The target is a bacterial protein containing a DUF4258 domain. Its site spans a helix, the neighboring strands and a loop, mixing hydrophobic and polar side chains.

Target sequence: MRTEERGPIREEEVFEAIQVGEVIESYEDDKPYPSILVYGRTAQGRPLHLVCAYAEEEDLAIVITAYEPDPLRWIGYRERR

The binder is an antibody Fv, starting from these sequences: VH: QVQLQHSGGGLEQPGGSLRISCAASGFTVGSLVESWVRQAPGKGLQWVSTIFVILGLIHYADSVRGRFTVSRDTSKNMVYLQMNSLRVEDTALYYCVKPQQGKEFWGQGTLVTVSS VL: DIQMTQSPATLSVSPGETVTLSCRASQSVYGHYAWYRHKAGQAPMILVSGASPRISGAPARFSGSGYGTEFTLTITSLQSEDFAVYYCLQFYSPSPTFGQGTKVEVK

This is the structural model for those sequences.
Amino acid sequence: MRTEERGPIREEEVFEAIQVGEVIESYEDDKPYPSILVYGRTAQGRPLHLVCAYAEEEDLAIVITAYEPDPLRWIGYRERR
Amino acid sequence: QVQLQHSGGGLEQPGGSLRISCAASGFTVGSLVESWVRQAPGKGLQWVSTIFVILGLIHYADSVRGRFTVSRDTSKNMVYLQMNSLRVEDTALYYCVKPQQGKEFWGQGTLVTVSS
Amino acid sequence: DIQMTQSPATLSVSPGETVTLSCRASQSVYGHYAWYRHKAGQAPMILVSGASPRISGAPARFSGSGYGTEFTLTITSLQSEDFAVYYCLQFYSPSPTFGQGTKVEVK
Repeated sequence: MRTEERGPIREEEVFEAIQVGEVIESYEDDKPYPSILVYGRTAQGRPLHLVCAYAEEEDLAIVITAYEPDPLRWIGYRERR
Repeated sequence: QVQLQHSGGGLEQPGGSLRISCAASGFTVGSLVESWVRQAPGKGLQWVSTIFVILGLIHYADSVRGRFTVSRDTSKNMVYLQMNSLRVEDTALYYCVKPQQGKEFWGQGTLVTVSS
Repeated sequence: DIQMTQSPATLSVSPGETVTLSCRASQSVYGHYAWYRHKAGQAPMILVSGASPRISGAPARFSGSGYGTEFTLTITSLQSEDFAVYYCLQFYSPSPTFGQGTKVEVK
């Protein structure tokens, strides 16, 4: 995955953020599956956003992309400015 | 008005099976993480299992792995804990736990008693 | 497993006092820790989490501090509902573990 800060996001960082992940936006009209925006912090405090496709019939969300949210665009990493 | 409602507890013999469940209502966004935590009489809290919707991961405490299975029915907003090969040390008050938007919600617990 | 060791085991205090509870992890859990209050007859309540700067609904008198292996919970101006058992939790590893608990009781 590509990042702008603190180097590339590592796979273990994604897992750490998942453990505390909270849905902050939902995109029910996305195709081919609805998607959700998840916010979580890594164990060392790095904020991450995860865009996930959610397949309800499979009860599974798949990470499409991960990025470190820009604080100029996000209030508290949860609300868009 | 967010609620977690437990059901399915009771008395069982060692080696028996029991399924307990947790019904969720009033949640405004889906839960990505659901856990079971238990407390044996006179003891502290013990984590039992967590299911993660992202990547479909399920983790169990060593003491229950292979005997307990967690599952979800999203159409009914239900989480289940199937407990097989029950042991006396599984006697506890069982809580389901769901985070949402900076809060963490706990059911009131259901008692499982394993005794001869 | 990562062990969480709480101290003291029991604390006898009067209402209105300020207290500090301690928790030590057997290896670094970085910021992935939490504190809970558990009153008899009620479900546990999360008070602080190192992974989230704010727990909605938790009383402001509770504050957490620490990173890595040493963590504290400070309770200012103890209320009647604060006489309870407190647990720390690490959730850094795939197998979260609670400390053994600290009982806060009326002197």

Numbering is sequential along each chain. Binder residues are marked HC (heavy chain) or LC (light chain), and unmarked residues belong to the target. All structures and effects on binding here are computed predictions, not measurements.

## Design 1: HC I54L, LC Y30L

With HC I54L and LC Y30L, the design ranks far worse than the start. HC I54 in CDR-H2 originally rests against hydrophobic I18, V38 and C52, and LC Y30 in CDR-L1 against loop residues A43 and Q44. The new complex cannot be modelled with confidence, so neither substitution can be singled out.

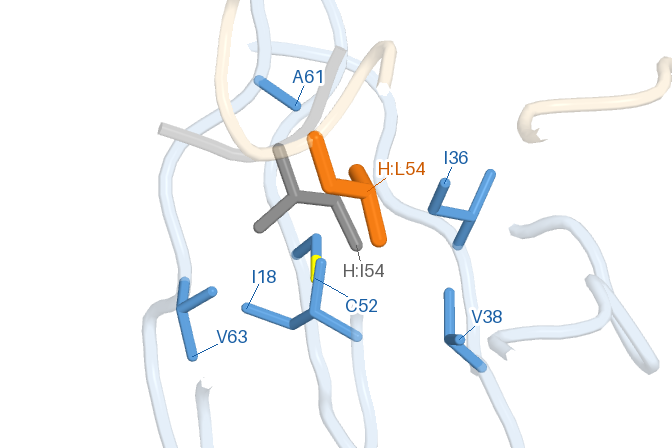
HC I54L near target I18, V38 and C52, with the old side chain gray, the new one orange and target residues blue. Only one of the repeated predictions is pictured each time, with dashes for its possible hydrogen bonds; only those that persist from model to model count as bonds in the text.

## Design 2: HC L55P, LC S52A

The predicted effect of HC L55P with LC S52A is strongly negative, and no reliable binding geometry emerges. LC S52 only grazes R78, whereas HC L55 packs against F15 and I18 and forms a backbone hydrogen bond with A61. Proline lacks an amide hydrogen and restricts the backbone, making it the likelier, though unproven, cause.

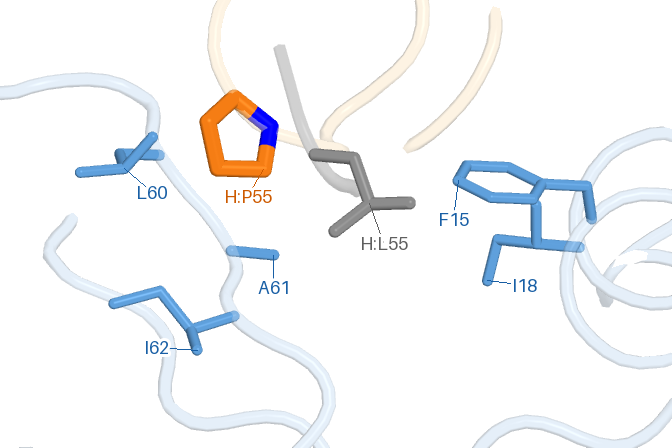
HC L55P near target F15, I18 and A61.

## Design 3: HC G30P, HC F52Y

HC G30P with HC F52Y ranks better and becomes the running best. In CDR-H1, glycine merely brushes V23, while proline lies against Y54. The tyrosine keeps phenylalanine's contacts with I18 and Q19 and adds F15, which HC H59 also gains and HC L55 loses. Either substitution could account for the improvement.

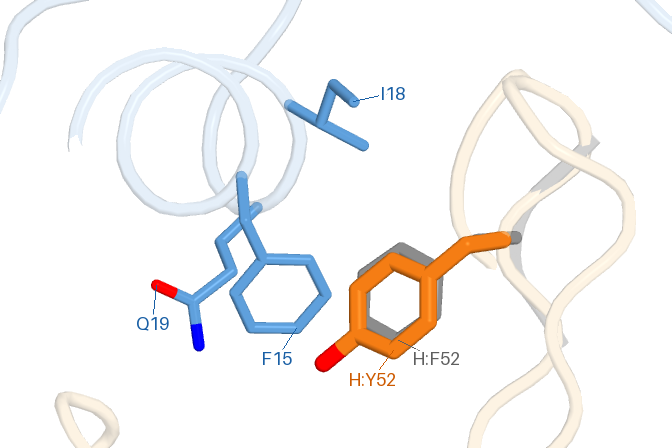
HC F52Y near target F15, I18 and Q19.

## Design 4: HC I54T

HC I54T is computed to be highly unfavorable. Threonine keeps I18 and picks up A61 but loses V38 and C52, while neighboring HC V53 loses its backbone hydrogen bond with A61. A shorter side chain bearing a hydroxyl probably suits this hydrophobic patch poorly.

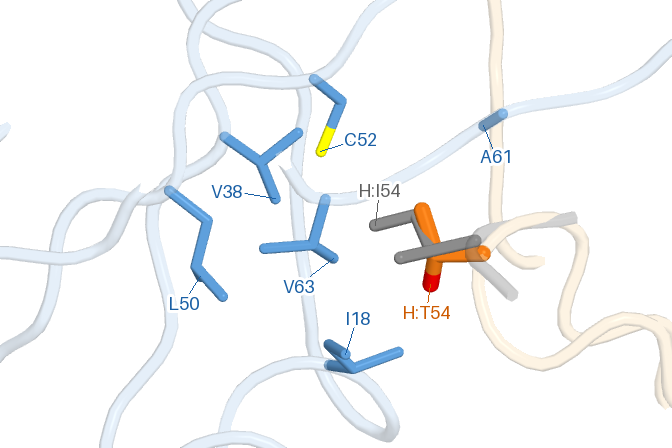
HC I54T near target I18, V38, C52 and A61.

## Design 5: HC Y52R, LC F91W

Combining HC Y52R and LC F91W ranks far worse. In the running best, HC Y52 covers F15, I18 and Q19, while LC F91 in CDR-L3 meets V20 and makes a backbone hydrogen bond to Q19. Added charge or bulk against the helix could be responsible, but the new arrangement is too uncertain to tell.

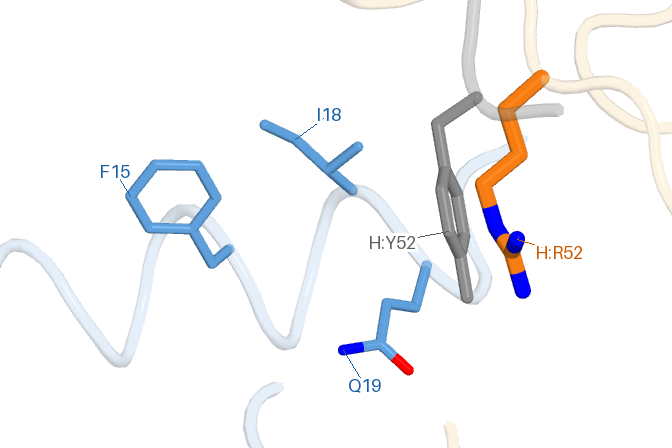
HC Y52R near target F15, I18 and Q19.

## Design 6: HC G56W, LC S93H

For HC G56W with LC S93H, the predicted effect is negative. Tryptophan makes fuller contact with L60 than glycine does, but HC V53 loses Y54. Histidine, like serine, only skims Q19. Replacing glycine may strain CDR-H2, although the contacts do not settle this.

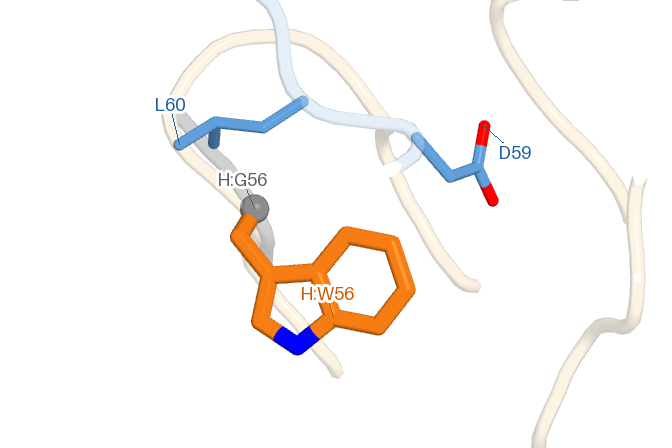
HC G56W near target D59 and L60.

## Design 7: LC H32F

LC H32F is computed to be favorable and joins the running best. Phenylalanine retains histidine's contacts with E16, T42 and A43, and trades a hydrogen bond to Q19 for packing against it. Heavy-chain contacts also shift, with HC I54 reaching V63. A nonpolar ring seems to suit the space between helix and loop.

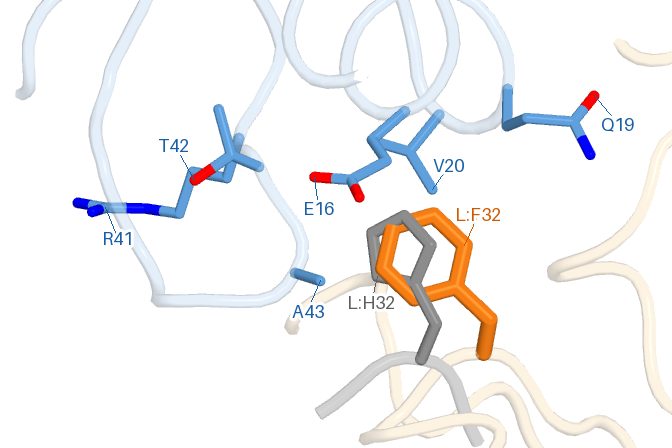
LC H32F near target E16, Q19, T42 and A43.

## Design 8: HC L55P, LC Y92L

This design, carrying HC L55P and LC Y92L, ranks far worse. Proline gives up F15 and I18 for L60. In CDR-L3, tyrosine lies against E16 and hydrogen-bonds to it, whereas leucine has no polar group and makes only glancing contacts. Both substitutions loosen contact with the helix, so both may contribute.

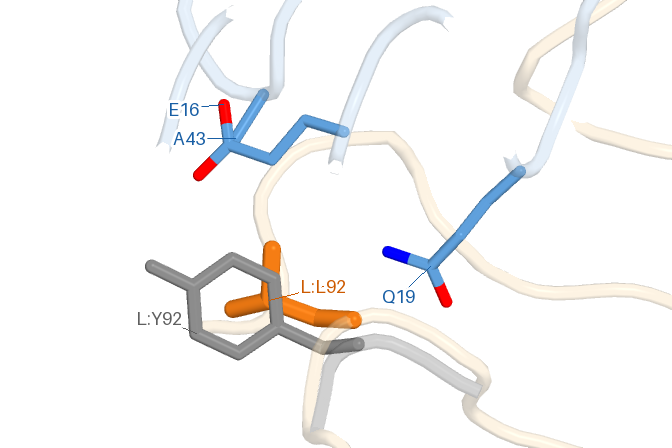
LC Y92L near target E16, Q19 and A43.

## Design 9: HC L32V, HC Q101K

Together, HC L32V and HC Q101K have a negative predicted effect. Leucine spans G21, V23 and V38, but the shorter valine reaches only V23. In CDR-H3, glutamine's hydrogen bond to the V23 backbone gives way to a backbone bond with E22, and lysine forms no salt bridge. Either change could explain the decline.

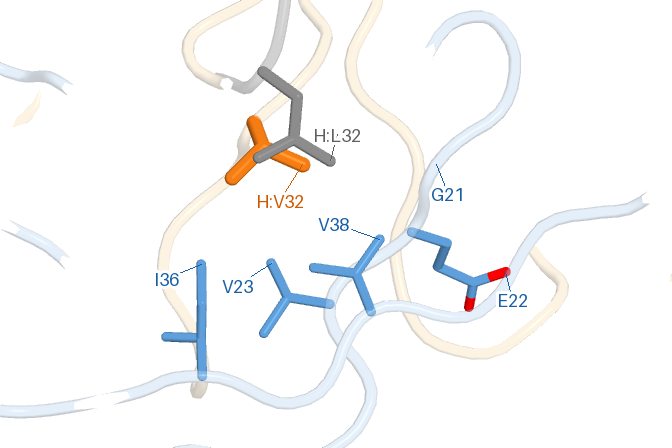
HC L32V near target G21, V23 and V38.

## Design 10: HC L32F

On its own, HC L32F ranks far worse. The ring keeps V23 but exchanges G21 and V38 for I36 and Y54, and HC I54 loses V63. Phenylalanine may be too bulky to settle where leucine does. Like valine, it misses V38, suggesting that shape matters here as well as hydrophobicity.

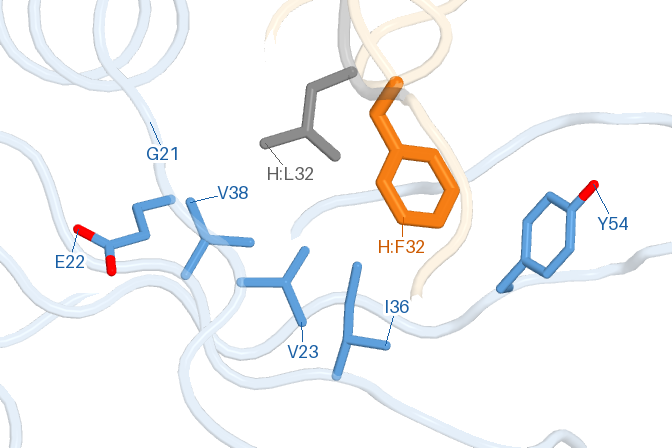
HC L32F near target V23, I36, V38 and Y54.

## Design 11: HC V29F

HC V29F in CDR-H1 is computed to be strongly unfavorable. Valine touches only V23, while phenylalanine extends along I24, E25 and S26. Meanwhile, HC L32 loses G21, HC Y52 loses F15 and HC I54 loses V63. The ring may gain peripheral contacts by unseating more valuable central ones.

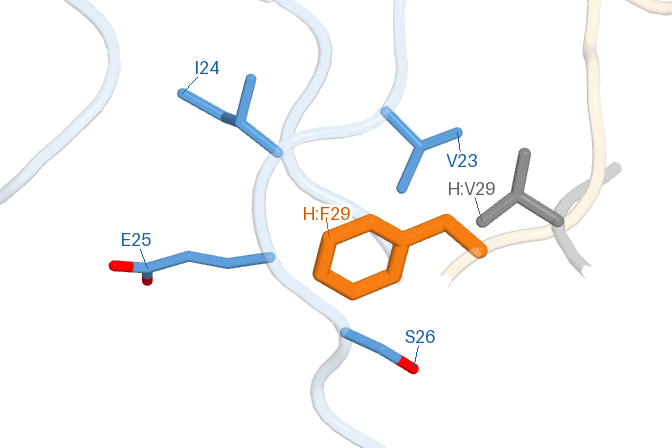
HC V29F near target V23, I24, E25 and S26.

## Design 12: LC Y92E

The predicted effect of LC Y92E is large and negative. Tyrosine's packing and hydrogen bond with E16 disappear, leaving only a faint contact with Q19. The binder shifts, and HC L32 loses G21 and V38. Losing the ring and placing a carboxylate near acidic E16 are both plausible causes.

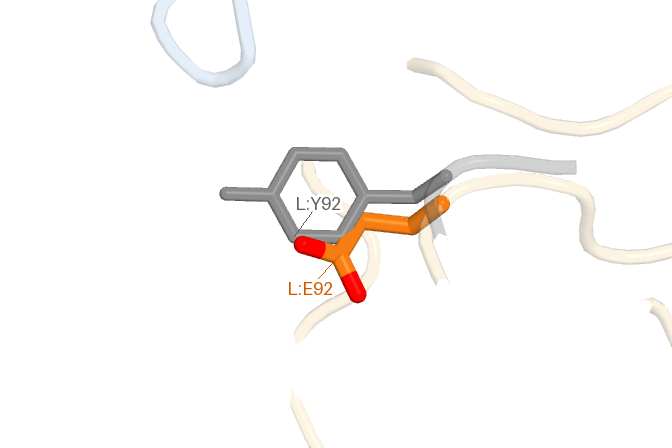
LC Y92E, with the old binder overlaid on the new pose and no target residue near enough to draw.

## Design 13: HC I54L, LC P94R

Pairing HC I54L with LC P94R ranks better, and both enter the running best. Leucine keeps I18 and C52 while exchanging V63 for A61. Arginine in CDR-L3 lies against F15 as proline does, and its charge may suit the acidic helix. The credit cannot be divided, but leucine's acceptance here casts suspicion on LC Y30L in design 1, albeit in a different background.

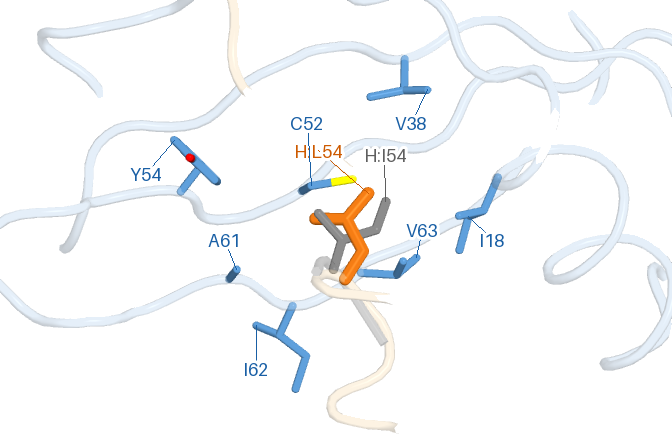
HC I54L near target I18, C52, A61 and V63.

## Design 14: HC Y52K, LC F32L

HC Y52K plus LC F32L is computed to be very unfavorable. Lysine contacts Q19 and hydrogen-bonds to its backbone but abandons F15. Leucine keeps no steady hold on the target, where phenylalanine meets E16, V20, T42 and A43. Two rings go at once, and either loss could matter.

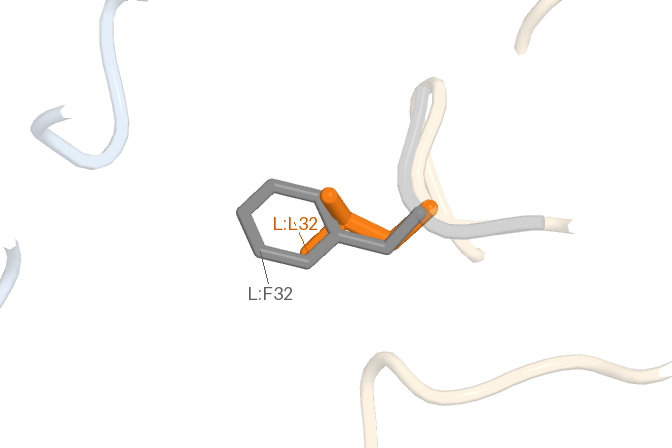
LC F32L, with the old binder overlaid on the new pose and no target residue near enough to draw.

## Design 15: HC P99N

With HC P99N in CDR-H3, the design ranks better and becomes the running best. Neither residue consistently touches the target, so direct contacts do not explain this. HC Q101 gains packing with V23 and LC F32 regains Q19, perhaps because removing proline lets the loop settle differently.

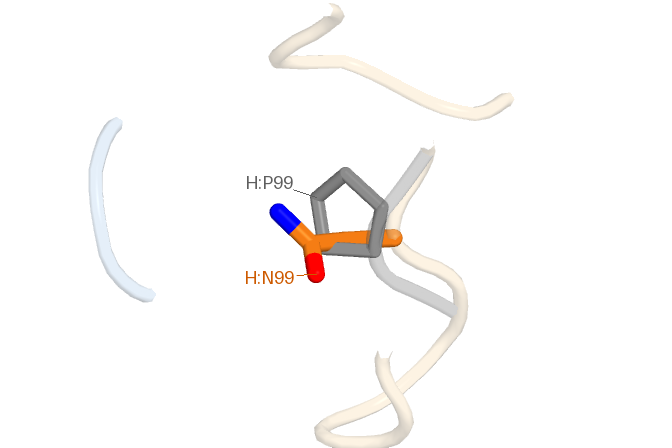
HC P99N, with no target residue near enough to draw.

## The final design

Design 15 is the overall best, ranking far better than the start with a confidently predicted interface. It carries HC G30P, HC F52Y, HC I54L, HC P99N, LC H32F and LC P94R.

Final sequences: VH: QVQLQHSGGGLEQPGGSLRISCAASGFTVPSLVESWVRQAPGKGLQWVSTIYVLLGLIHYADSVRGRFTVSRDTSKNMVYLQMNSLRVEDTALYYCVKNQQGKEFWGQGTLVTVSS VL: DIQMTQSPATLSVSPGETVTLSCRASQSVYGFYAWYRHKAGQAPMILVSGASPRISGAPARFSGSGYGTEFTLTITSLQSEDFAVYYCLQFYSRSPTFGQGTKVEVK

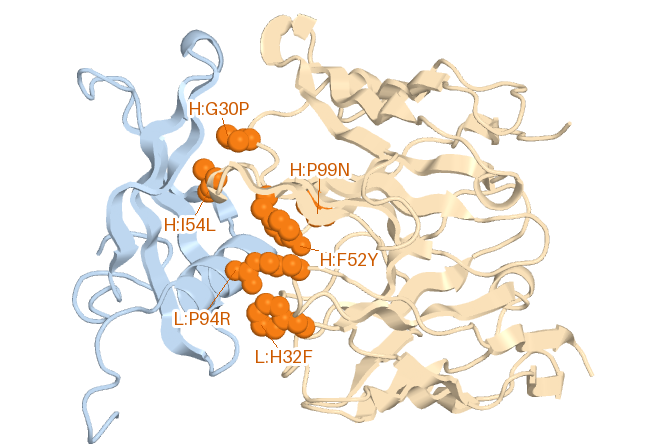
The whole final complex, with the target pale blue, the binder pale orange and side chains that differ from the start as orange spheres.

## What the target wants

On the hydrophobic patch, the predictions favor medium-sized aliphatic side chains: leucine or isoleucine at HC 54 against I18 and C52, HC L55 against F15 and I18, HC L32 against V38, and the smaller HC V29 against V23.

Along the helix and loop, they favor aromatic rings: HC Y52 on F15, LC F32 between E16 and A43, LC F91 on Q19 and V20, LC Y30 on A43, and LC Y92 hydrogen-bonded to E16. In the final model, LC R94 adds a salt bridge with E12, and HC Q101 bonds to the V23 backbone.

Single substitutions argue against threonine at HC 54, phenylalanine at HC 29 or HC 32, and glutamate at LC 92. Less certainly, because they appear only in pairs, the predictions also disfavor proline at HC 55, a positive charge at HC 52, and leucine in place of the light-chain rings.